# Editing a nanobody against an ArsR family transcriptional regulator

The target, an ArsR family transcriptional regulator from Pseudonocardiaceae: METDELGRLLFGRPCRLKLALWILDHPQRRFYQSEPPSDVIAQSAVGVELRRLASLGMLTESSGKERRRIYYDRTDSSLWSIIEAARRSLER

The starting nanobody, numbered sequentially rather than by an antibody scheme: EVQLVESGGGLVQAGESLRLSCAASGSLSSMNTYGWYRQPPGKQREGVAAIYSDDNAAYAESVKGRFAISKANAKNTVYLQMNSLRPEDTAVYYCKVTKDVRRYWGQGTQVTVSS

The predicted pose of the binder on its target:
Amino acid sequence: METDELGRLLFGRPCRLKLALWILDHPQRRFYQSEPPSDVIAQSAVGVELRRLASLGMLTESSGKERRRIYYDRTDSSLWSIIEAARRSLER
Amino acid sequence: EVQLVESGGGLVQAGESLRLSCAASGSLSSMNTYGWYRQPPGKQREGVAAIYSDDNAAYAESVKGRFAISKANAKNTVYLQMNSLRPEDTAVYYCKVTKDVRRYWGQGTQVTVSS
Repeated sequence: METDELGRLLFGRPCRLKLALWILDHPQRRFYQSEPPSDVIAQSAVGVELRRLASLGMLTESSGKERRRIYYDRTDSSLWSIIEAARRSLER
Repeated sequence: EVQLVESGGGLVQAGESLRLSCAASGSLSSMNTYGWYRQPPGKQREGVAAIYSDDNAAYAESVKGRFAISKANAKNTVYLQMNSLRPEDTAVYYCKVTKDVRRYWGQGTQVTVSS
């Protein structure tokens, strides 16, 4: 099964799995909203999808009036284990 | 299938520099993400740096400003320039390539920084 098909069937959109995996692989817990590259997720979708993960408690959002970027921090949510399980299924 | 070979590790004194290389071969795409990870003695593997398909790079806080990741796409090679090394940088350093979601790891290269 291909990555995009698993993402579509299990999570509703291919970009959801790709984005979550990109976040897990990021060297820091913190990243800015436009940081994911376009082959992971289109910039027109990234804001909405990151807010979905934040609503699940998987990310926390931070931003300041003086900053030009919105930042997110990956949390220790147990829901991240679902993303790892999906990766393991594809690596088999 | 992707194969990775790290090189450039060694023993150095604090304040010195090392450059790690990782040559990737096999079935690669233009959308690979490369990364460096390290496992300090008695600790879990931790991320050090990543370089993405758009050449944007990200670093762990502990190495920002001292380490630089780069790649040579024509050679399928990724580098980690490590400057101002400290004893706490002592670790086995692993190269990683992510192709799609699949992660491929090298065997690791030892970096030891003496005080």

Every structure and outcome here comes from prediction, and no affinity has been measured.

## Tyrosines 52 and 59 to phenylalanine

What happens when both of these CDR2 tyrosines lose their hydroxyls? Predicted binding is much stronger, and this mutant becomes the baseline. Phe52 keeps the contact with the target's Trp22 and adds His26, while the binder's Asp54 now meets target Pro37. Position 59 gives up a backbone hydrogen bond to target Gln28. A nonpolar ring may suit the patch around Trp22, though the paired edits share the credit.

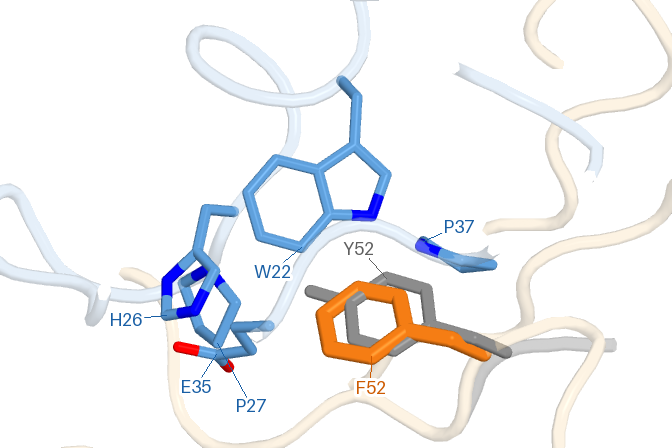
Tyrosine 52 to phenylalanine near target Trp22 and His26, with the old side chain gray, the new one orange and target residues blue. Dashes in these pictures mark polar contacts in a single prediction; the text counts only contacts that most of the models share.

## Asparagine 56 to arginine, valine 101 to isoleucine

Do larger side chains at 56 in CDR2 and 101 in CDR3 help? Computed binding goes down. Arg56 trades a hydrogen bond to the target's Tyr32 for one to its Ser34 backbone. Ile101 keeps valine's contacts with target Thr3, Leu21 and Leu90 and adds Arg87. Either edit could be responsible.

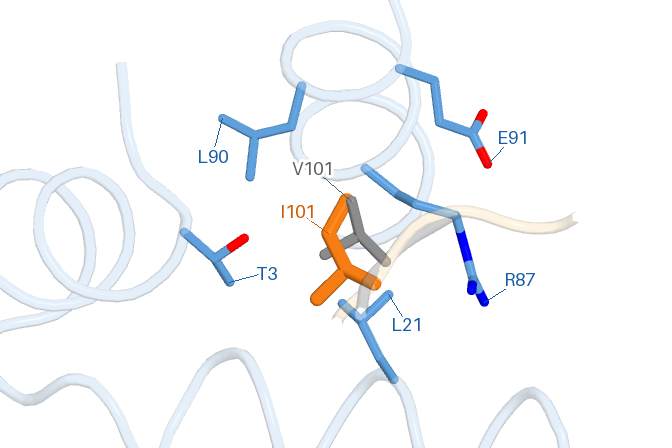
Valine 101 to isoleucine among target Thr3, Leu21, Arg87 and Leu90.

## Alanine 58 to phenylalanine, lysine 96 to arginine

How does the binder fare with a ring at 58 in CDR2 and arginine at 96 in CDR3? The predicted loss is large, and no reliable bound arrangement emerges. In the baseline, Ala58 rests against the target's Pro27 and Lys96 forms a salt bridge with its Asp25. Added bulk might crowd either site, but there are no dependable new contacts to check.

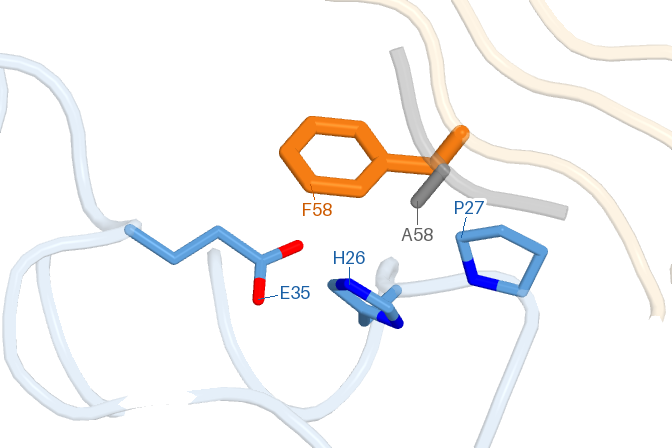
Alanine 58 to phenylalanine beside target His26 and Pro27.

## Phenylalanine 52 to tyrosine, aspartate 54 to arginine

What if CDR2 regains its hydroxyl at 52 and reverses its charge at 54? This mutant comes out far behind in the prediction, which cannot place it with confidence. Both edits alter residues that lie against the target, Phe52 on Trp22 and His26 and Asp54 on Pro37, so the blame cannot be divided.

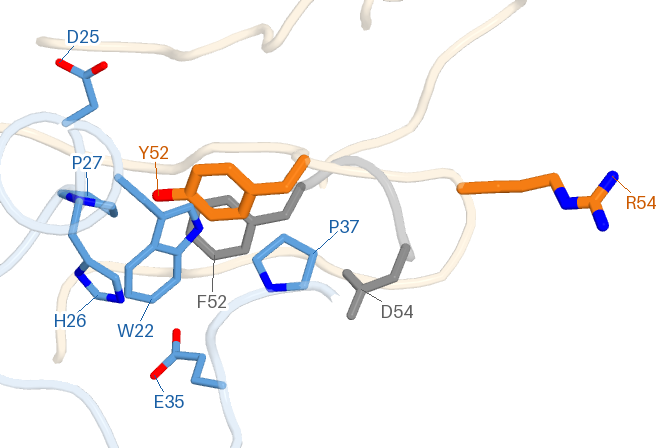
Phenylalanine 52 to tyrosine and aspartate 54 to arginine near target Trp22, His26 and Pro37.

## Phenylalanine 59 to leucine, arginine 102 to phenylalanine

What do leucine at 59 in CDR2 and a ring at 102 in CDR3 do? Predicted binding is about the same, and the baseline stays. Phe59 only grazed the target's Gln28, so Leu59, with no lasting contact, gives up little. Phe102 still lies against target Glu91 but loses arginine's hydrogen bond to that residue's backbone. Several neighboring contacts also fade without evident cost.

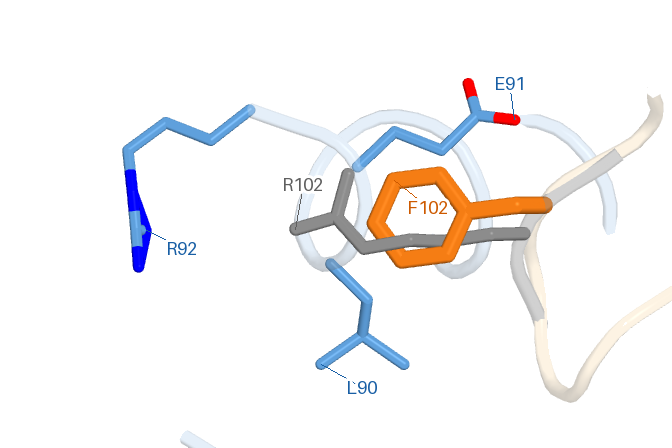
Arginine 102 to phenylalanine beside target Leu90 and Glu91.

## Phenylalanine 52 to histidine

Does a smaller, polar ring suit this CDR2 site? Predicted binding is weaker. His52 keeps the target's Trp22, leaves His26, touches Pro37 and hydrogen-bonds to Glu35. Elsewhere, the binder's Asn56 loses its bond to target Tyr32, and Ala58 leaves target Pro27. The new polar contact apparently does not make up for phenylalanine's fit.

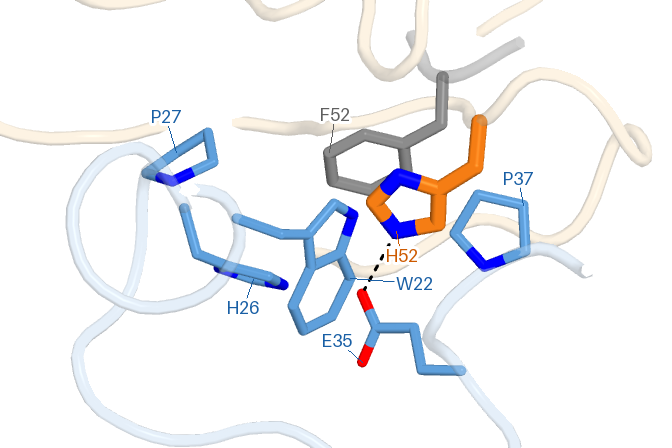
Phenylalanine 52 to histidine among target Trp22, His26, Glu35 and Pro37.

## Arginine 103 to asparagine

What follows from a short, neutral side chain at 103 in CDR3? The result is a predicted loss. Arg103 forms salt bridges with Glu84 and Glu91 on a target helix and lies along target Arg87, despite their like charges. Asn103 only brushes this surface, and the missing salt bridges are the likely cost.

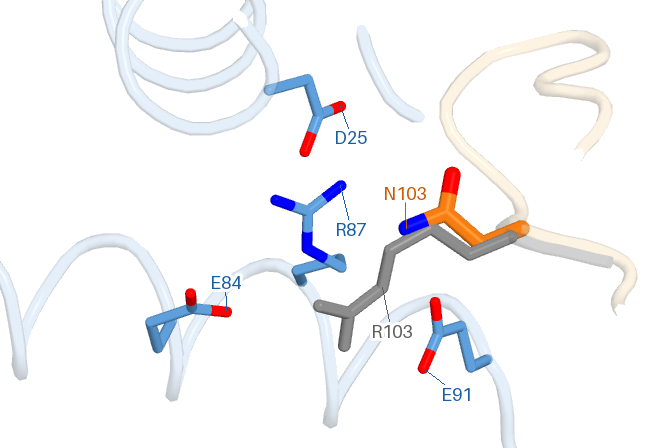
Arginine 103 to asparagine near target Glu84, Arg87 and Glu91.

## Arginine 102 to alanine, arginine 103 to tyrosine

How does CDR3 fare with both arginines replaced? Computed binding goes down sharply. Ala102 loses hold of the target's Glu91. Tyr103 lies against target Arg87 and hydrogen-bonds to Asp25, but cannot form the salt bridges to Glu84 and Glu91. The lost charge pairing probably matters, though both edits may contribute.

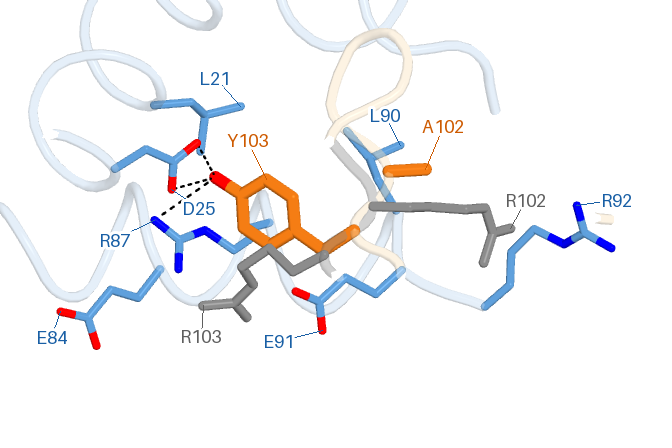
Arginine 102 to alanine and arginine 103 to tyrosine near target Asp25, Glu84, Arg87 and Glu91.

## Methionine 31 to glutamine, alanine 58 to aspartate

What about polar residues at 31 in CDR1 and 58 in CDR2? The mutant comes out behind in the prediction. Gln31 drops methionine's contact with the target's Asp39. Asp58 exchanges contact with target Pro27 for a hydrogen bond to His26, while bringing a negative charge near Glu35. Repulsion or lost packing could each explain the result.

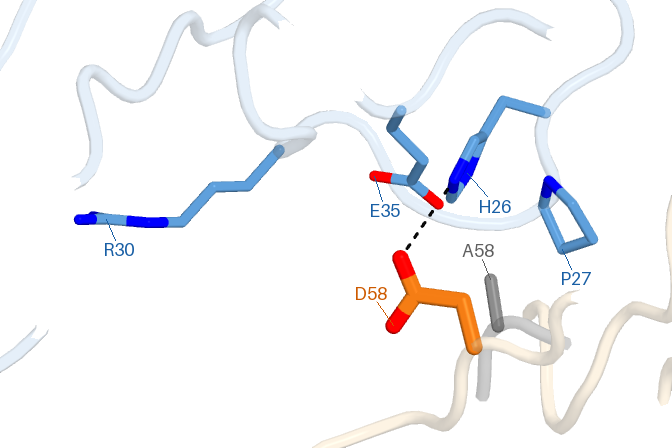
Alanine 58 to aspartate near target His26, Pro27 and Glu35.

## Phenylalanine 52 to tyrosine, aspartate 54 to asparagine

What if tyrosine at 52 is paired with a neutral amide at 54? Predicted binding is much weaker, with no trustworthy placement on the target. Asparagine is close to aspartate in size, so bulk at 54 is an unlikely cause. The added hydroxyl, the lost charge or both may unsettle CDR2 near target Trp22 and Pro37.

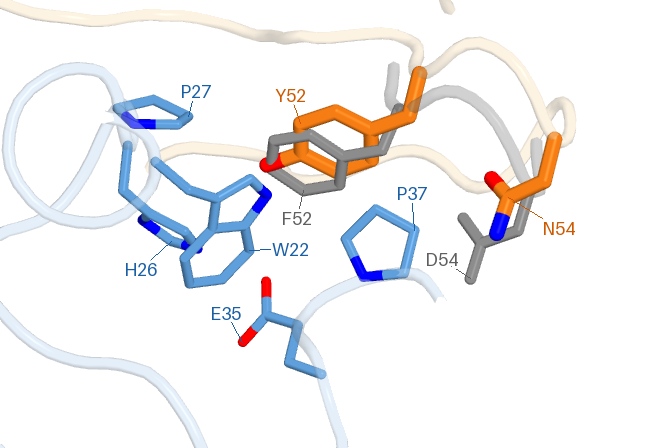
Phenylalanine 52 to tyrosine and aspartate 54 to asparagine near target Trp22, His26 and Pro37.

## Aspartate 54 to glutamine

What does a longer, neutral residue at 54 do on its own? It brings a large predicted loss. Gln54 still touches the target's Pro37 and adds a hydrogen bond to Ser38, while the binder's Asn56 loses its bond to target Tyr32. These changes hardly explain so large a drop. Aspartate may help shape the CDR2 turn.

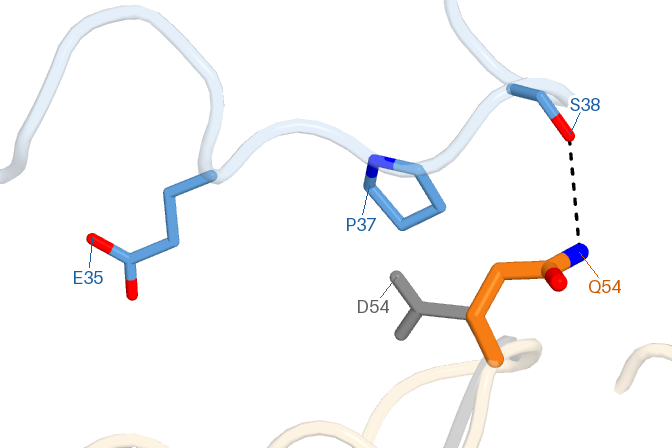
Aspartate 54 to glutamine beside target Pro37 and Ser38.

## Valine 101 to glycine

What happens when this CDR3 side chain is removed? Computed binding goes up, and the mutant becomes the baseline. Valine sat against the target's Thr3, Leu21 and Leu90, which glycine only skims. However, the binder's Thr98 gains a hydrogen bond to target Asp25, and its Asp100 backbone bonds to target Thr3. Less bulk or more backbone freedom may let the loop settle better.

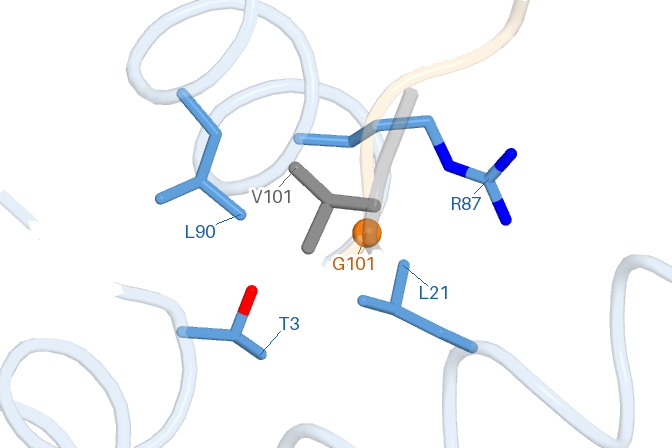
Valine 101 to glycine near target Thr3, Leu21, Arg87 and Leu90.

## Phenylalanine 59 to leucine

Does this CDR2 position need its ring? Computed binding is essentially unchanged, so the baseline keeps Phe59. The ring makes only glancing contact with the target's Pro27 and Gln28. Leu59 bonds to Gln28 through its backbone, which suggests that the side chain matters little.

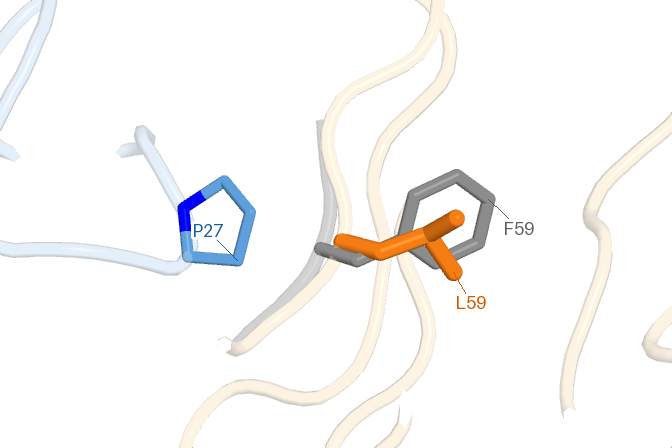
Phenylalanine 59 to leucine beside target Pro27.

## Phenylalanines 52 and 59 to tyrosine

What if both starting tyrosines return, now alongside Gly101? Predicted binding is weaker. Tyr52 keeps the target's Trp22 and His26, hydrogen-bonds to the latter and reaches Pro37, while the Tyr59 backbone bonds to target Gln28. Yet the binder's Asp54, Ala58 and Thr98 lose their contacts with target Pro37, His26 and Asp25, respectively. Since 59 tolerates leucine, the hydroxyl at 52 is the likelier cause, though it is not isolated here.

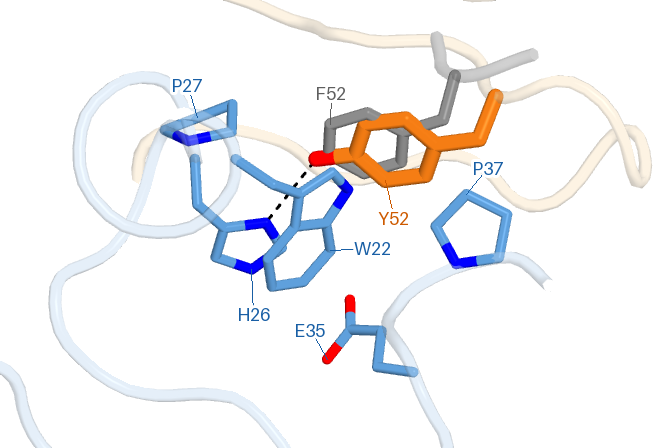
Phenylalanine 52 to tyrosine near target Trp22, His26 and Pro37.

## Phenylalanine 52 to tryptophan, arginine 103 to asparagine

How does a larger ring in CDR2 combine with asparagine in CDR3? The pair comes out behind in the prediction. Trp52 adds the target's Pro37 to its contacts with Trp22 and His26. Asn103 hydrogen-bonds to target Arg87 but lacks the salt bridges to Glu84 and Glu91. Asparagine alone already brought a predicted loss, so tryptophan's own effect is unclear.

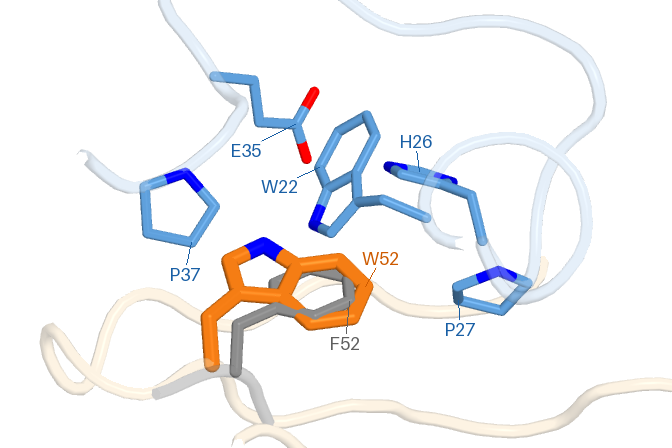
Phenylalanine 52 to tryptophan near target Trp22, His26 and Pro37.

## Lysine 96 to histidine

Can histidine stand in for this CDR3 lysine? Computed binding goes down. Shorter and mostly uncharged, His96 loses the salt bridge to the target's Asp25 and finds no stable partner. The binder's Arg103 also loses its salt bridge to target Glu91. Lysine's reach and charge both seem useful here.

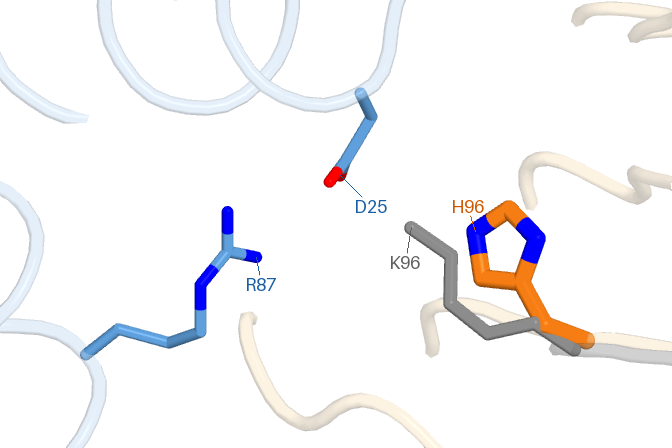
Lysine 96 to histidine near target Asp25 and Arg87.

## Arginine 102 to tyrosine

What does tyrosine do at this CDR3 position? Predicted binding is far weaker. Arg102 hydrogen-bonds to the backbone of the target's Met1 and Leu90 and lies against Leu90 and Glu91. Tyr102 keeps the Met1 bond and the Leu90 packing but loses the rest. Phenylalanine was tolerated in a paired mutant with Val101, so the cost may depend on the hydroxyl or on the surrounding loop.

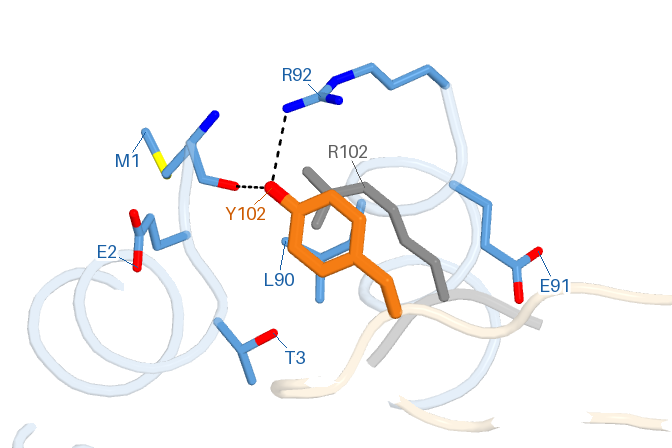
Arginine 102 to tyrosine near target Met1, Leu90 and Glu91.

## Asparagine 56 to lysine, arginine 103 to glutamate

What comes of a positive charge at 56 in CDR2 and a negative one at 103 in CDR3? Together they give a predicted loss. Lys56 drops the hydrogen bond to the target's Tyr32. Glu103 gains a salt bridge with target Arg87, but forfeits those with Glu84 and Glu91 and sits near the like charges of Asp25 and Glu91. Both edits may contribute.

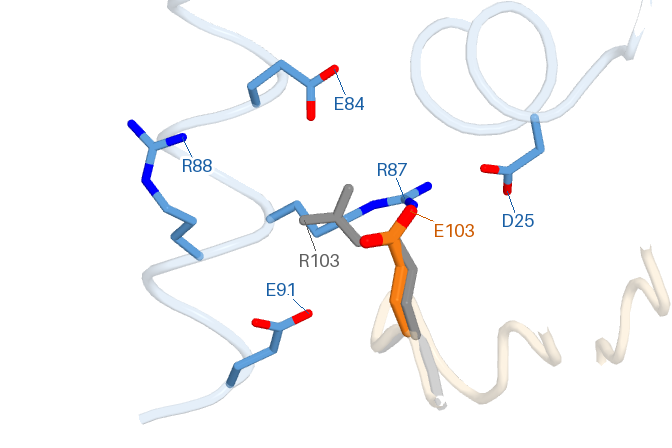
Arginine 103 to glutamate among target Asp25, Glu84, Arg87 and Glu91.

## Arginine 103 to phenylalanine

How does a nonpolar ring fare at 103? This mutant falls far behind in the prediction. Phe103 rests against the target's Leu21 and Arg87 but leaves Glu84 and Glu91 without their salt bridges. The neighboring Arg102 also loses its bond to target Met1 and its packing against Leu90 and Glu91. Hydrophobic contact appears a poor substitute for charge here.

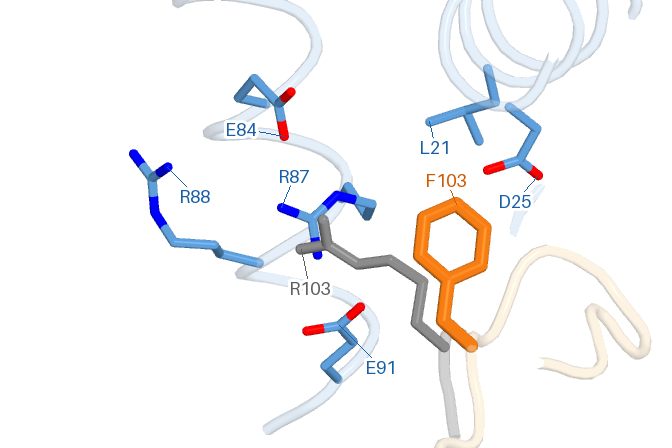
Arginine 103 to phenylalanine near target Leu21, Glu84, Arg87 and Glu91.

## What this target wants from a binder

The best design carries tyrosines 52 and 59 to phenylalanine and valine 101 to glycine. Its predicted binding is much stronger than the starting nanobody's, and its interface is modelled with confidence.

Its sequence: EVQLVESGGGLVQAGESLRLSCAASGSLSSMNTYGWYRQPPGKQREGVAAIFSDDNAAFAESVKGRFAISKANAKNTVYLQMNSLRPEDTAVYYCKVTKDGRRYWGQGTQVTVSS

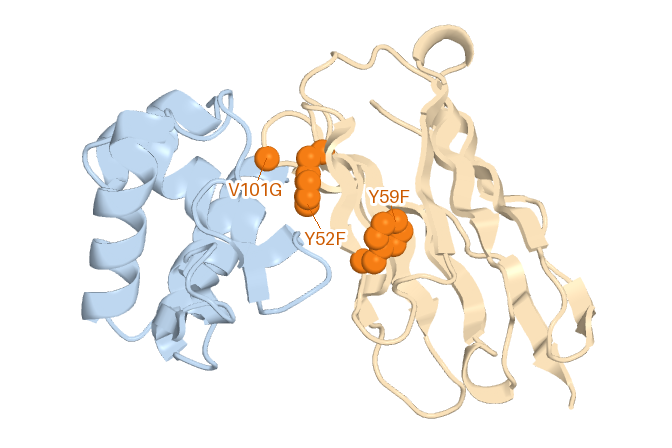
The whole final complex, with the target pale blue, the binder pale orange and the side chains that differ from the start as orange spheres.

In CDR2, the predictions favor phenylalanine at 52 against the target's Trp22 and His26, and aspartate at 54 beside its Pro37. With less certainty, since they changed only in pairs, they favor Asn56 for bonding to target Tyr32 and a small Ala58 against target His26 and Pro27. Position 59 accepts either phenylalanine or leucine.

In CDR3, they favor long, positive side chains: Lys96 for the target's Asp25, Arg103 for its Glu84 and Glu91, and, in the final loop, Arg102 for the backbone of its Met1 and Leu90. Glycine is preferred to valine at 101.

The predictions argue against polar rings at 52, replacing Asp54, tyrosine at 102, and giving up the positive charge at 96 or 103. An extra hydrogen bond is no guarantee of a predicted gain, since several mutants add one while losing contacts elsewhere.